Swapping residues in a nanobody against a cyclophilin-like fold protein

The surface this nanobody covers is a patch of strands and loops, mixing aromatic, acidic and small polar side chains, on a cyclophilin-like fold protein from Gammaproteobacteria. All structures and binding effects here are computed, not measured, and may be mistaken.

Target: MYNIRITIGDRVVSACLEDSAATRDFMAQLPLNLDLEDYSATEKIAYLPHKLATDGAPSGINPEVGDVTYYAPWGNLALFYRDFGYSSGLVRLGRITGGLEHLGYRGSKLVKIERVPGN

Starting nanobody: EVQLVESGGGVVQPGRSLRLSCAASGFTDSNYVLHWVRQAPGKGLEWIGNIMQNGRTNYNPSLKSLVTISRDDSTNTLYLQMNSLRAEDTAIYYCAKAKSFAAGPDDPENFDYWGKGTLVTVSS

A model of the two together, with the target as the first chain:
Amino acid sequence: MYNIRITIGDRVVSACLEDSAATRDFMAQLPLNLDLEDYSATEKIAYLPHKLATDGAPSGINPEVGDVTYYAPWGNLALFYRDFGYSSGLVRLGRITGGLEHLGYRGSKLVKIERVPGN
Amino acid sequence: EVQLVESGGGVVQPGRSLRLSCAASGFTDSNYVLHWVRQAPGKGLEWIGNIMQNGRTNYNPSLKSLVTISRDDSTNTLYLQMNSLRAEDTAIYYCAKAKSFAAGPDDPENFDYWGKGTLVTVSS
């Protein structure tokens, strides 16, 4: 289990990530400052600087509201604030645990993603 | 209204190069992903590749060495450069917009806008 926070201006989105090859690679890249952009009013996306290993992941998933995901074919982080249909190559990293409402903005914002400090 | 207009198709000899264009207009969202997809006679759709807003390209691994995708933001135009063309490259070439960043290229239902296509015939 890994805890992260996504800081958007003075707002914070919290998430809990499961332990997998993809999440370990993701955590190794933190902290990150990324443009978090809206796509089709379904998800926020950000391009990761390095692709994640997806060993052991299912071939795809149906994303749900609150999912923190990685789309392997394009190498991007995707945070869903609406459900979407089955997506081959989509890997669930974890779930948003707080502040989901802060993803309601339009357009693109620079965000900081970091590991939650502590013991 | 959203429009995608492909051009540059025609009859070419094997071994030649060809550049296709897709002029995009009418999008209300500033962030959208365009793909090149082709359909050879009697075959299903074959995804070629895309280009992201940040310029990152993704290609079908079987075609990666043969094609290059680029974009001109000043004219809102997507390009497909094809080299060393062969008869098997004969197809209708389409430009299409993905519904989601997580919408894979393997299902035509994952695209909400399509151009009419441009025919490329590779013939000796």

Numbering is sequential along each chain, not by an antibody scheme. Residues belong to the nanobody unless marked as the target's.

1. Problem: The starting design has no reliable pose, so its contacts are unknown. What does Y32H+F101Y, in CDR1 and CDR3, do to affinity?

Solution: Predicted affinity stays about the same, and the start remains the running best. Both swaps keep a ring while adding polarity, and no clear pose emerges.

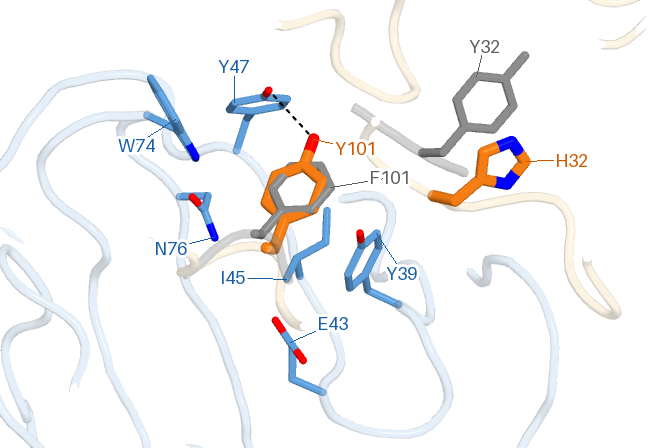
F101Y and Y32H, old side chains gray and new ones orange, with target residues including Tyr39, Tyr47 and Trp74 in blue. Here and below, any dashes link polar atoms that lie close in one sampled model; the text counts only contacts that most of the models share.

2. Problem: R56I+A102M puts hydrophobic side chains in CDR2 and CDR3, at positions with no known contacts. Is it favourable or unfavourable?

Solution: Unfavourable in the prediction, and it is dropped. Without a dependable pose, contacts cannot explain why.

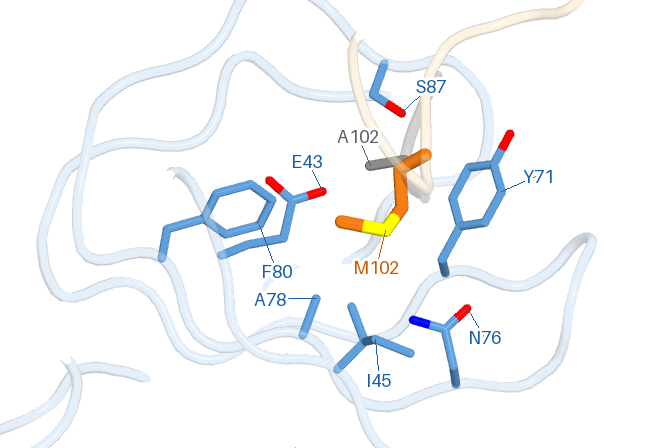
A102M with target Tyr71, Phe80 and Ser87.

3. Problem: K99G+D107N removes two CDR3 charges whose partners are unknown. Does it outperform the running best?

Solution: Yes, by a wide predicted margin, and it becomes the running best. A definite pose appears, with the Gly99 backbone hydrogen-bonded to target Ser40. Asn107 hydrogen-bonds to target Tyr71, Ser87 and the Ser88 backbone. Glycine may free the loop to bend, and a neutral amide may suit these uncharged partners, but the two effects are not separated.

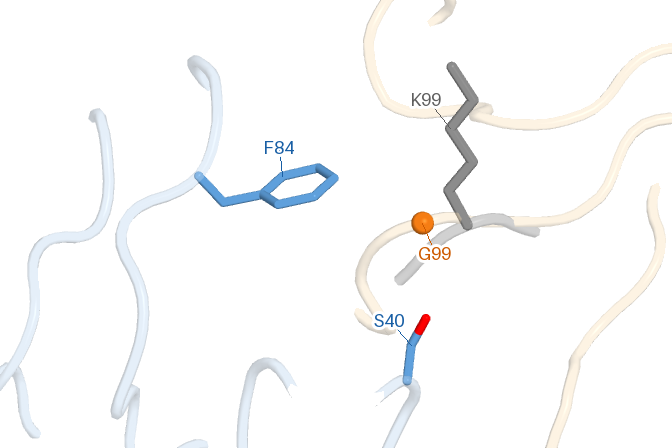
K99G with target Ser40 and Phe84.

4. Problem: In CDR3, Ala102 rests against target Tyr71 and Leu90, Asn107 makes the bonds just described, and Glu109 grazes target Tyr86. Should A102G+N107D+E109G be avoided?

Solution: Yes, predicted binding drops sharply, and the pose becomes uncertain. Losing alanine's methyl, losing asparagine's hydrogen-bond donor and loosening the loop could each contribute.

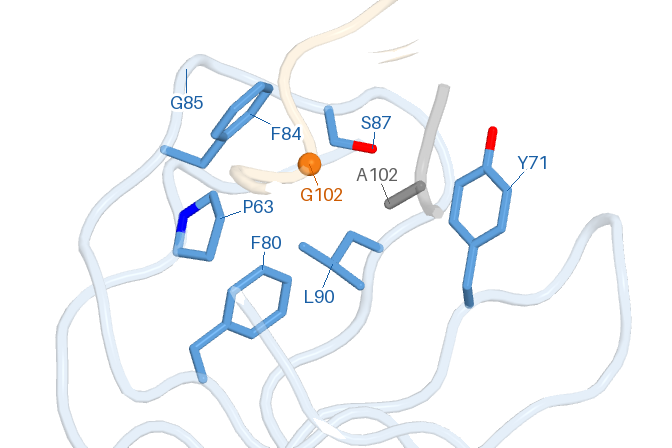
A102G, overlaid on the earlier pose, with target Tyr71, Ser87 and Leu90.

5. Problem: Gly99 bonds to target Ser40, Ala102 meets target Tyr71 and Leu90, and Ala103 brushes target Tyr71 and Trp74. How does G99K+A102V+A103L affect affinity?

Solution: Computed affinity decreases greatly. Lys99 keeps the backbone bond and Val102 also reaches target Phe80, but Asn107 loses its bond to target Ser88 and Asn110 leaves target Phe84. Extra bulk may displace the loop, though contacts are also gained elsewhere and give no clear explanation.

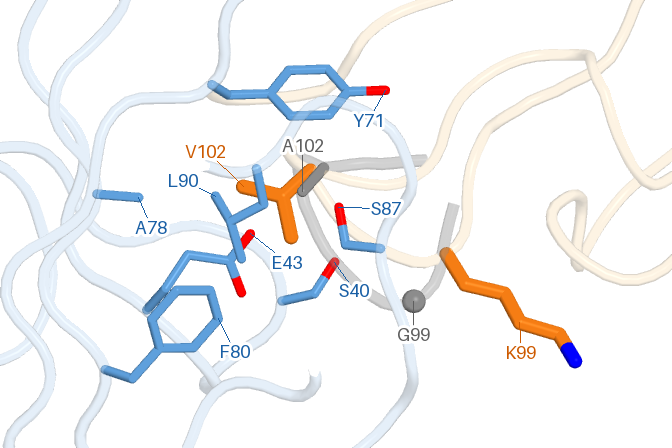
A102V and G99K with target Ser40, Tyr71, Phe80 and Leu90.

6. Problem: A102F+D106L+N107L replaces the alanine against target Tyr71, an aspartate skimming target Ser88, and the hydrogen-bonding Asn107. What does it do to affinity?

Solution: It lowers predicted affinity steeply and leaves no trustworthy pose. Phenylalanine may be too large at 102, and leucine's side chain cannot replace the amide's bonds.

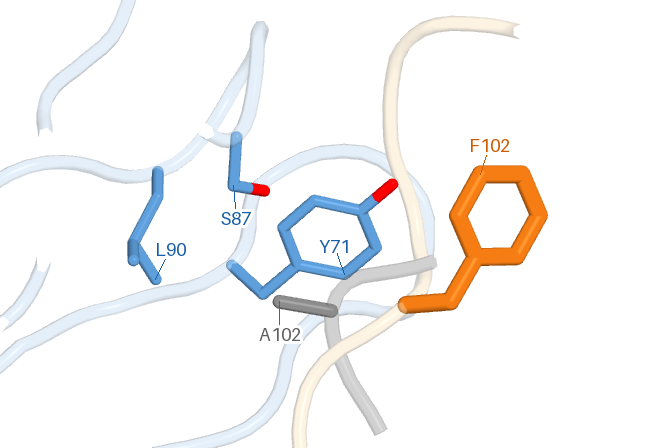
A102F, overlaid on the earlier pose, with target Tyr71, Ser87 and Leu90.

7. Problem: Val33 in CDR1 contacts target Tyr39, and Asn54 in CDR2 grazes target Tyr47. Asn110 in CDR3 touches target Phe84 and bonds to the target's Tyr86 backbone. Is V33L+N54I+N110Y favourable or unfavourable?

Solution: Favourable for predicted binding, and all three swaps carry forward. Leu33 keeps the packing and backbone bond with target Tyr39, Ile54 lies against target Tyr47, and Tyr110 covers target Phe84 and Gly85. Asp106 also gains a bond to target Ser88. More nonpolar contact with the target's rings plausibly outweighs the hydrogen bonds lost.

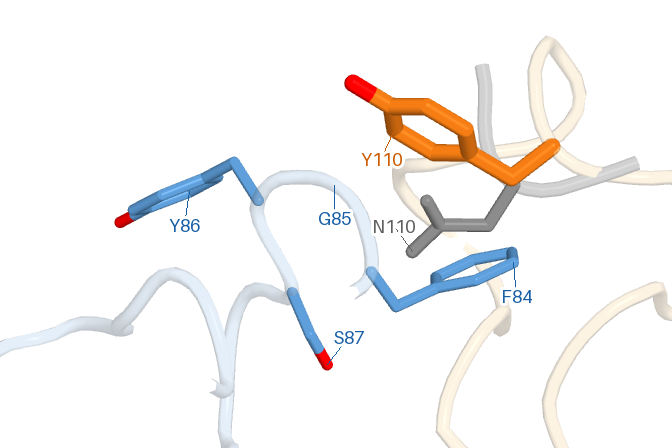
N110Y with target Phe84, Gly85 and Tyr86.

8. Problem: Phe101 nestles among target Tyr39, Ile45, Tyr47, Trp74 and Asn76, while Leu33 and Tyr110 sit as just described. Does L33F+F101L+Y110F outperform the running best?

Solution: No, it is predicted to underperform badly, with no settled pose. Leucine may underfill the Phe101 site, although a ring at 33 or the missing hydroxyl at 110 could also matter.

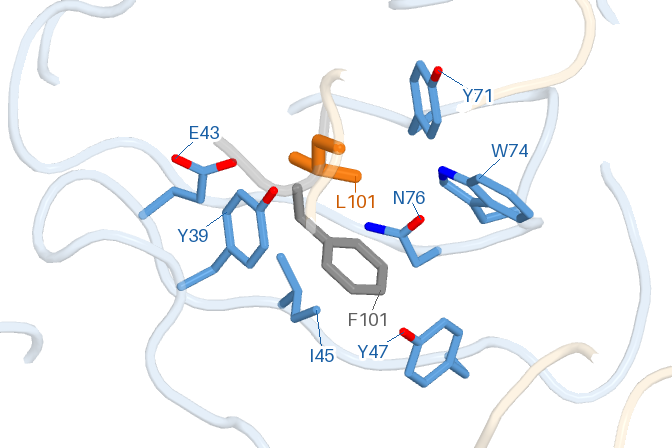
F101L with target Tyr39, Ile45, Tyr47 and Trp74.

9. Problem: Met52 in CDR2 touches target Tyr47 and Trp74, Ser100 hydrogen-bonds to target Glu43, and Ala102 meets target Tyr71 and Leu90. Should M52W+S100R+A102S be avoided?

Solution: Yes, modelled binding falls heavily and the pose is unresolved. Arginine could pair with glutamate in principle, but it and tryptophan may not fit, while serine brings polarity to a nonpolar contact.

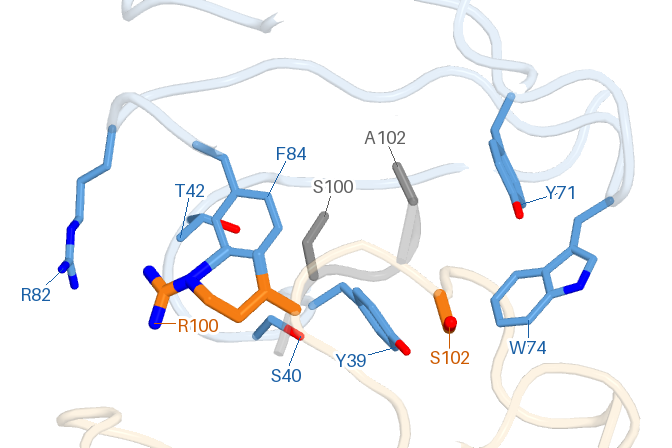
S100R and A102S with target Tyr39, Ser40, Tyr71 and Phe84.

10. Problem: Asp29 in CDR1 forms a salt bridge with target Arg106 but lies near the like-charged target Asp38. Leu33 and Phe101 both contact target Tyr39. How does D29L+L33G+F101I affect affinity?

Solution: Expected affinity decreases greatly, with no reliable pose. Losing the salt bridge and packing probably costs more than any relief from repulsion.

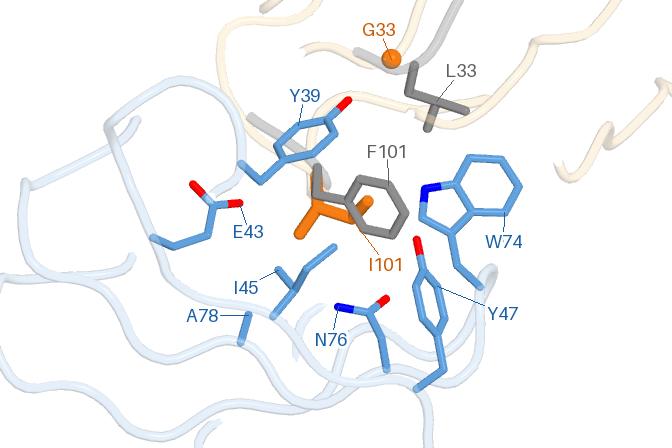
F101I and L33G with target Tyr39, Ile45, Tyr47 and Trp74.

11. Problem: Ser30 in CDR1 just reaches target Glu37, and Asn58 in CDR2 leans on target Trp74. What does S30T+N58H do to affinity?

Solution: It lowers computed affinity sharply, and the pose becomes uncertain. The old contacts do not explain so large a loss.

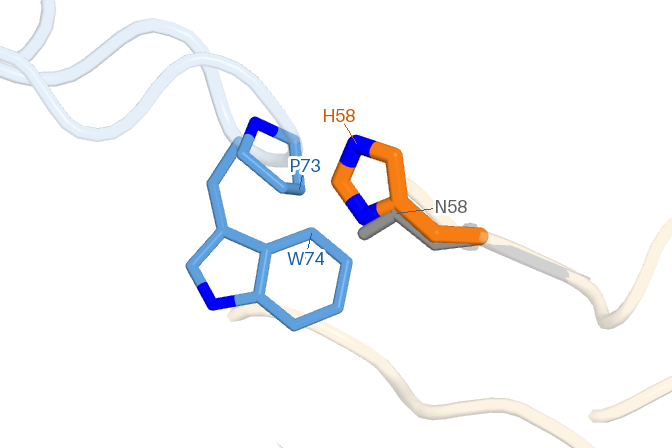
N58H, overlaid on the earlier pose, with target Pro73 and Trp74.

12. Problem: In CDR2, Met52 touches target Tyr47 and Trp74, Arg56 bonds to that tryptophan's backbone, and Asn58 rests against the same residue. Is M52L+R56K+N58H favourable or unfavourable?

Solution: Favourable in the model, giving a new running best. Leu52 keeps both contacts and Lys56 has no lasting partner. His58 stays against target Trp74 and adds a hydrogen bond to the target's Pro73 backbone, which may help. Since His58 is accommodated here, the loss in round 11 may reflect S30T or histidine's different neighbours.

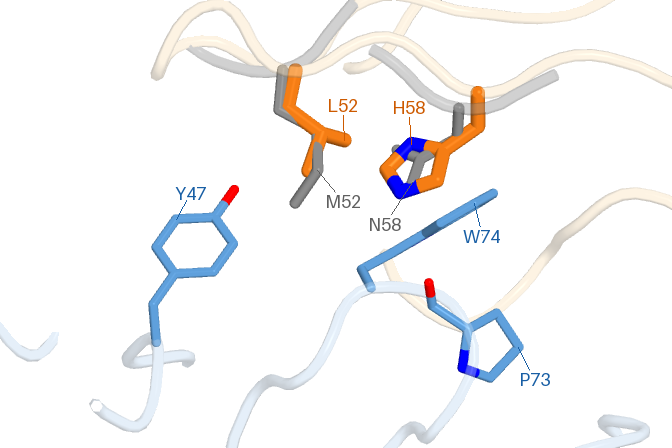
M52L and N58H with target Tyr47, Pro73 and Trp74.

13. Problem: Leu52 and Phe101 share target Tyr47 and Trp74, and Asn107 now bonds to the backbones of target Tyr86 and Ser88. Does L52V+F101W+N107Y outperform the running best?

Solution: No, it falls far behind in predicted binding and has no clear pose. The larger rings may crowd their sites, while valine may reach too little.

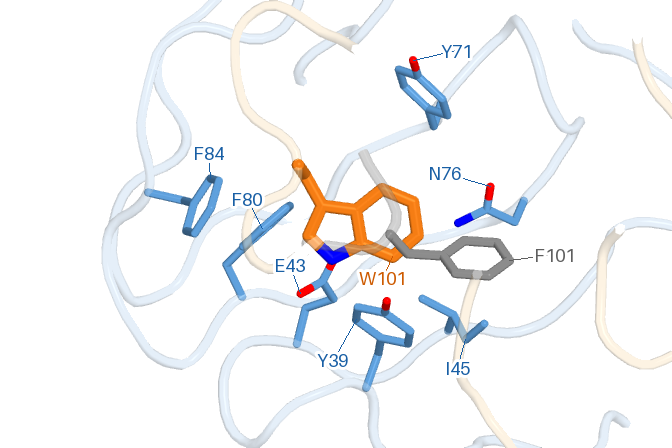
F101W, overlaid on the earlier pose, with target Tyr39, Ile45 and Asn76.

14. Problem: Ile54 lies against target Tyr47, and Ala103 lightly contacts target Tyr71 and Phe84. Should I54E+A103V be avoided?

Solution: Yes, predicted binding drops steeply, without a dependable pose. Glutamate puts charge at a nonpolar contact, and branched valine may distort CDR3.

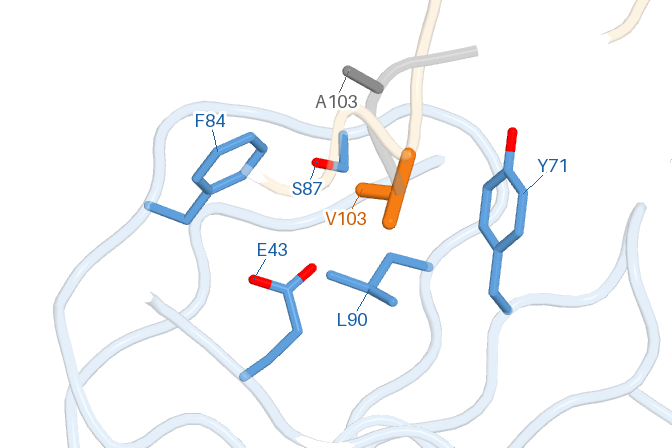
A103V with target Tyr71, Phe84 and Leu90.

15. Problem: Tyr32 grazes target Tyr39, and Lys97 in CDR3 hydrogen-bonds to target Ser40. How does Y32I+K97H affect affinity?

Solution: Modelled affinity decreases, so the running best stands. Ile32 still only grazes target Tyr39, His97 merely brushes target Tyr39 and Ser40, and Leu33 loses contact with target Trp74. Histidine is probably too short to keep lysine's bond, though Y32I may share the cost.

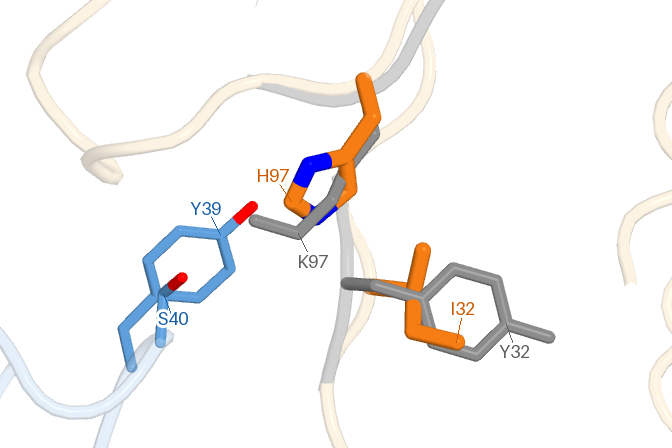
K97H and Y32I with target Tyr39 and Ser40.

The best design overall comes from round 12 and is predicted to bind far better than the start. It carries V33L+M52L+N54I+R56K+N58H+K99G+D107N+N110Y.

Final nanobody: EVQLVESGGGVVQPGRSLRLSCAASGFTDSNYLLHWVRQAPGKGLEWIGNILQIGKTHYNPSLKSLVTISRDDSTNTLYLQMNSLRAEDTAIYYCAKAGSFAAGPDNPEYFDYWGKGTLVTVSS

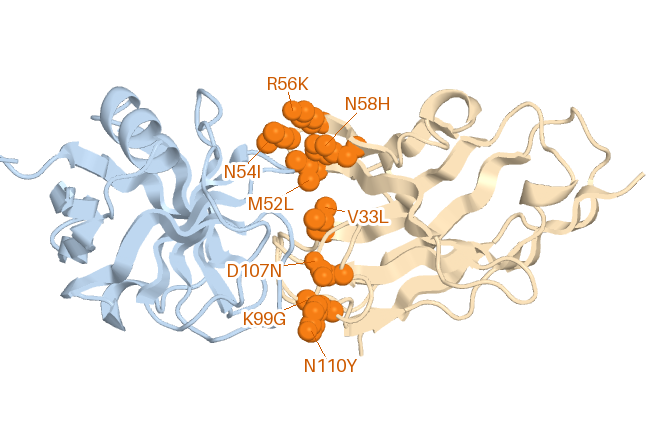
The final complex, with the target pale blue, the nanobody pale orange and side chains that differ from the start as orange spheres.

The predictions favour a binder that covers the target's aromatic residues with closely fitting side chains. Phe101 is central, among target Tyr39, Ile45, Tyr47 and Trp74. Aliphatic Leu33, Leu52 and Ile54 meet the same cluster, His58 flanks target Trp74, and Tyr110 covers target Phe84 to Tyr86. Polar partners complete the interface: Asp29 for target Arg106, Lys97 for target Ser40, Ser100 for target Glu43, and Asp106 and Asn107 for the loop around target Ser88.

They also favour small residues in CDR3, with glycine at 99 and alanine at 102 and 103. They disfavour bulk at those positions, an aliphatic residue or tryptophan at 101, negative charge at 54, and loss of the amide at 107. Every round combines swaps, so each of these single-position preferences remains an inference.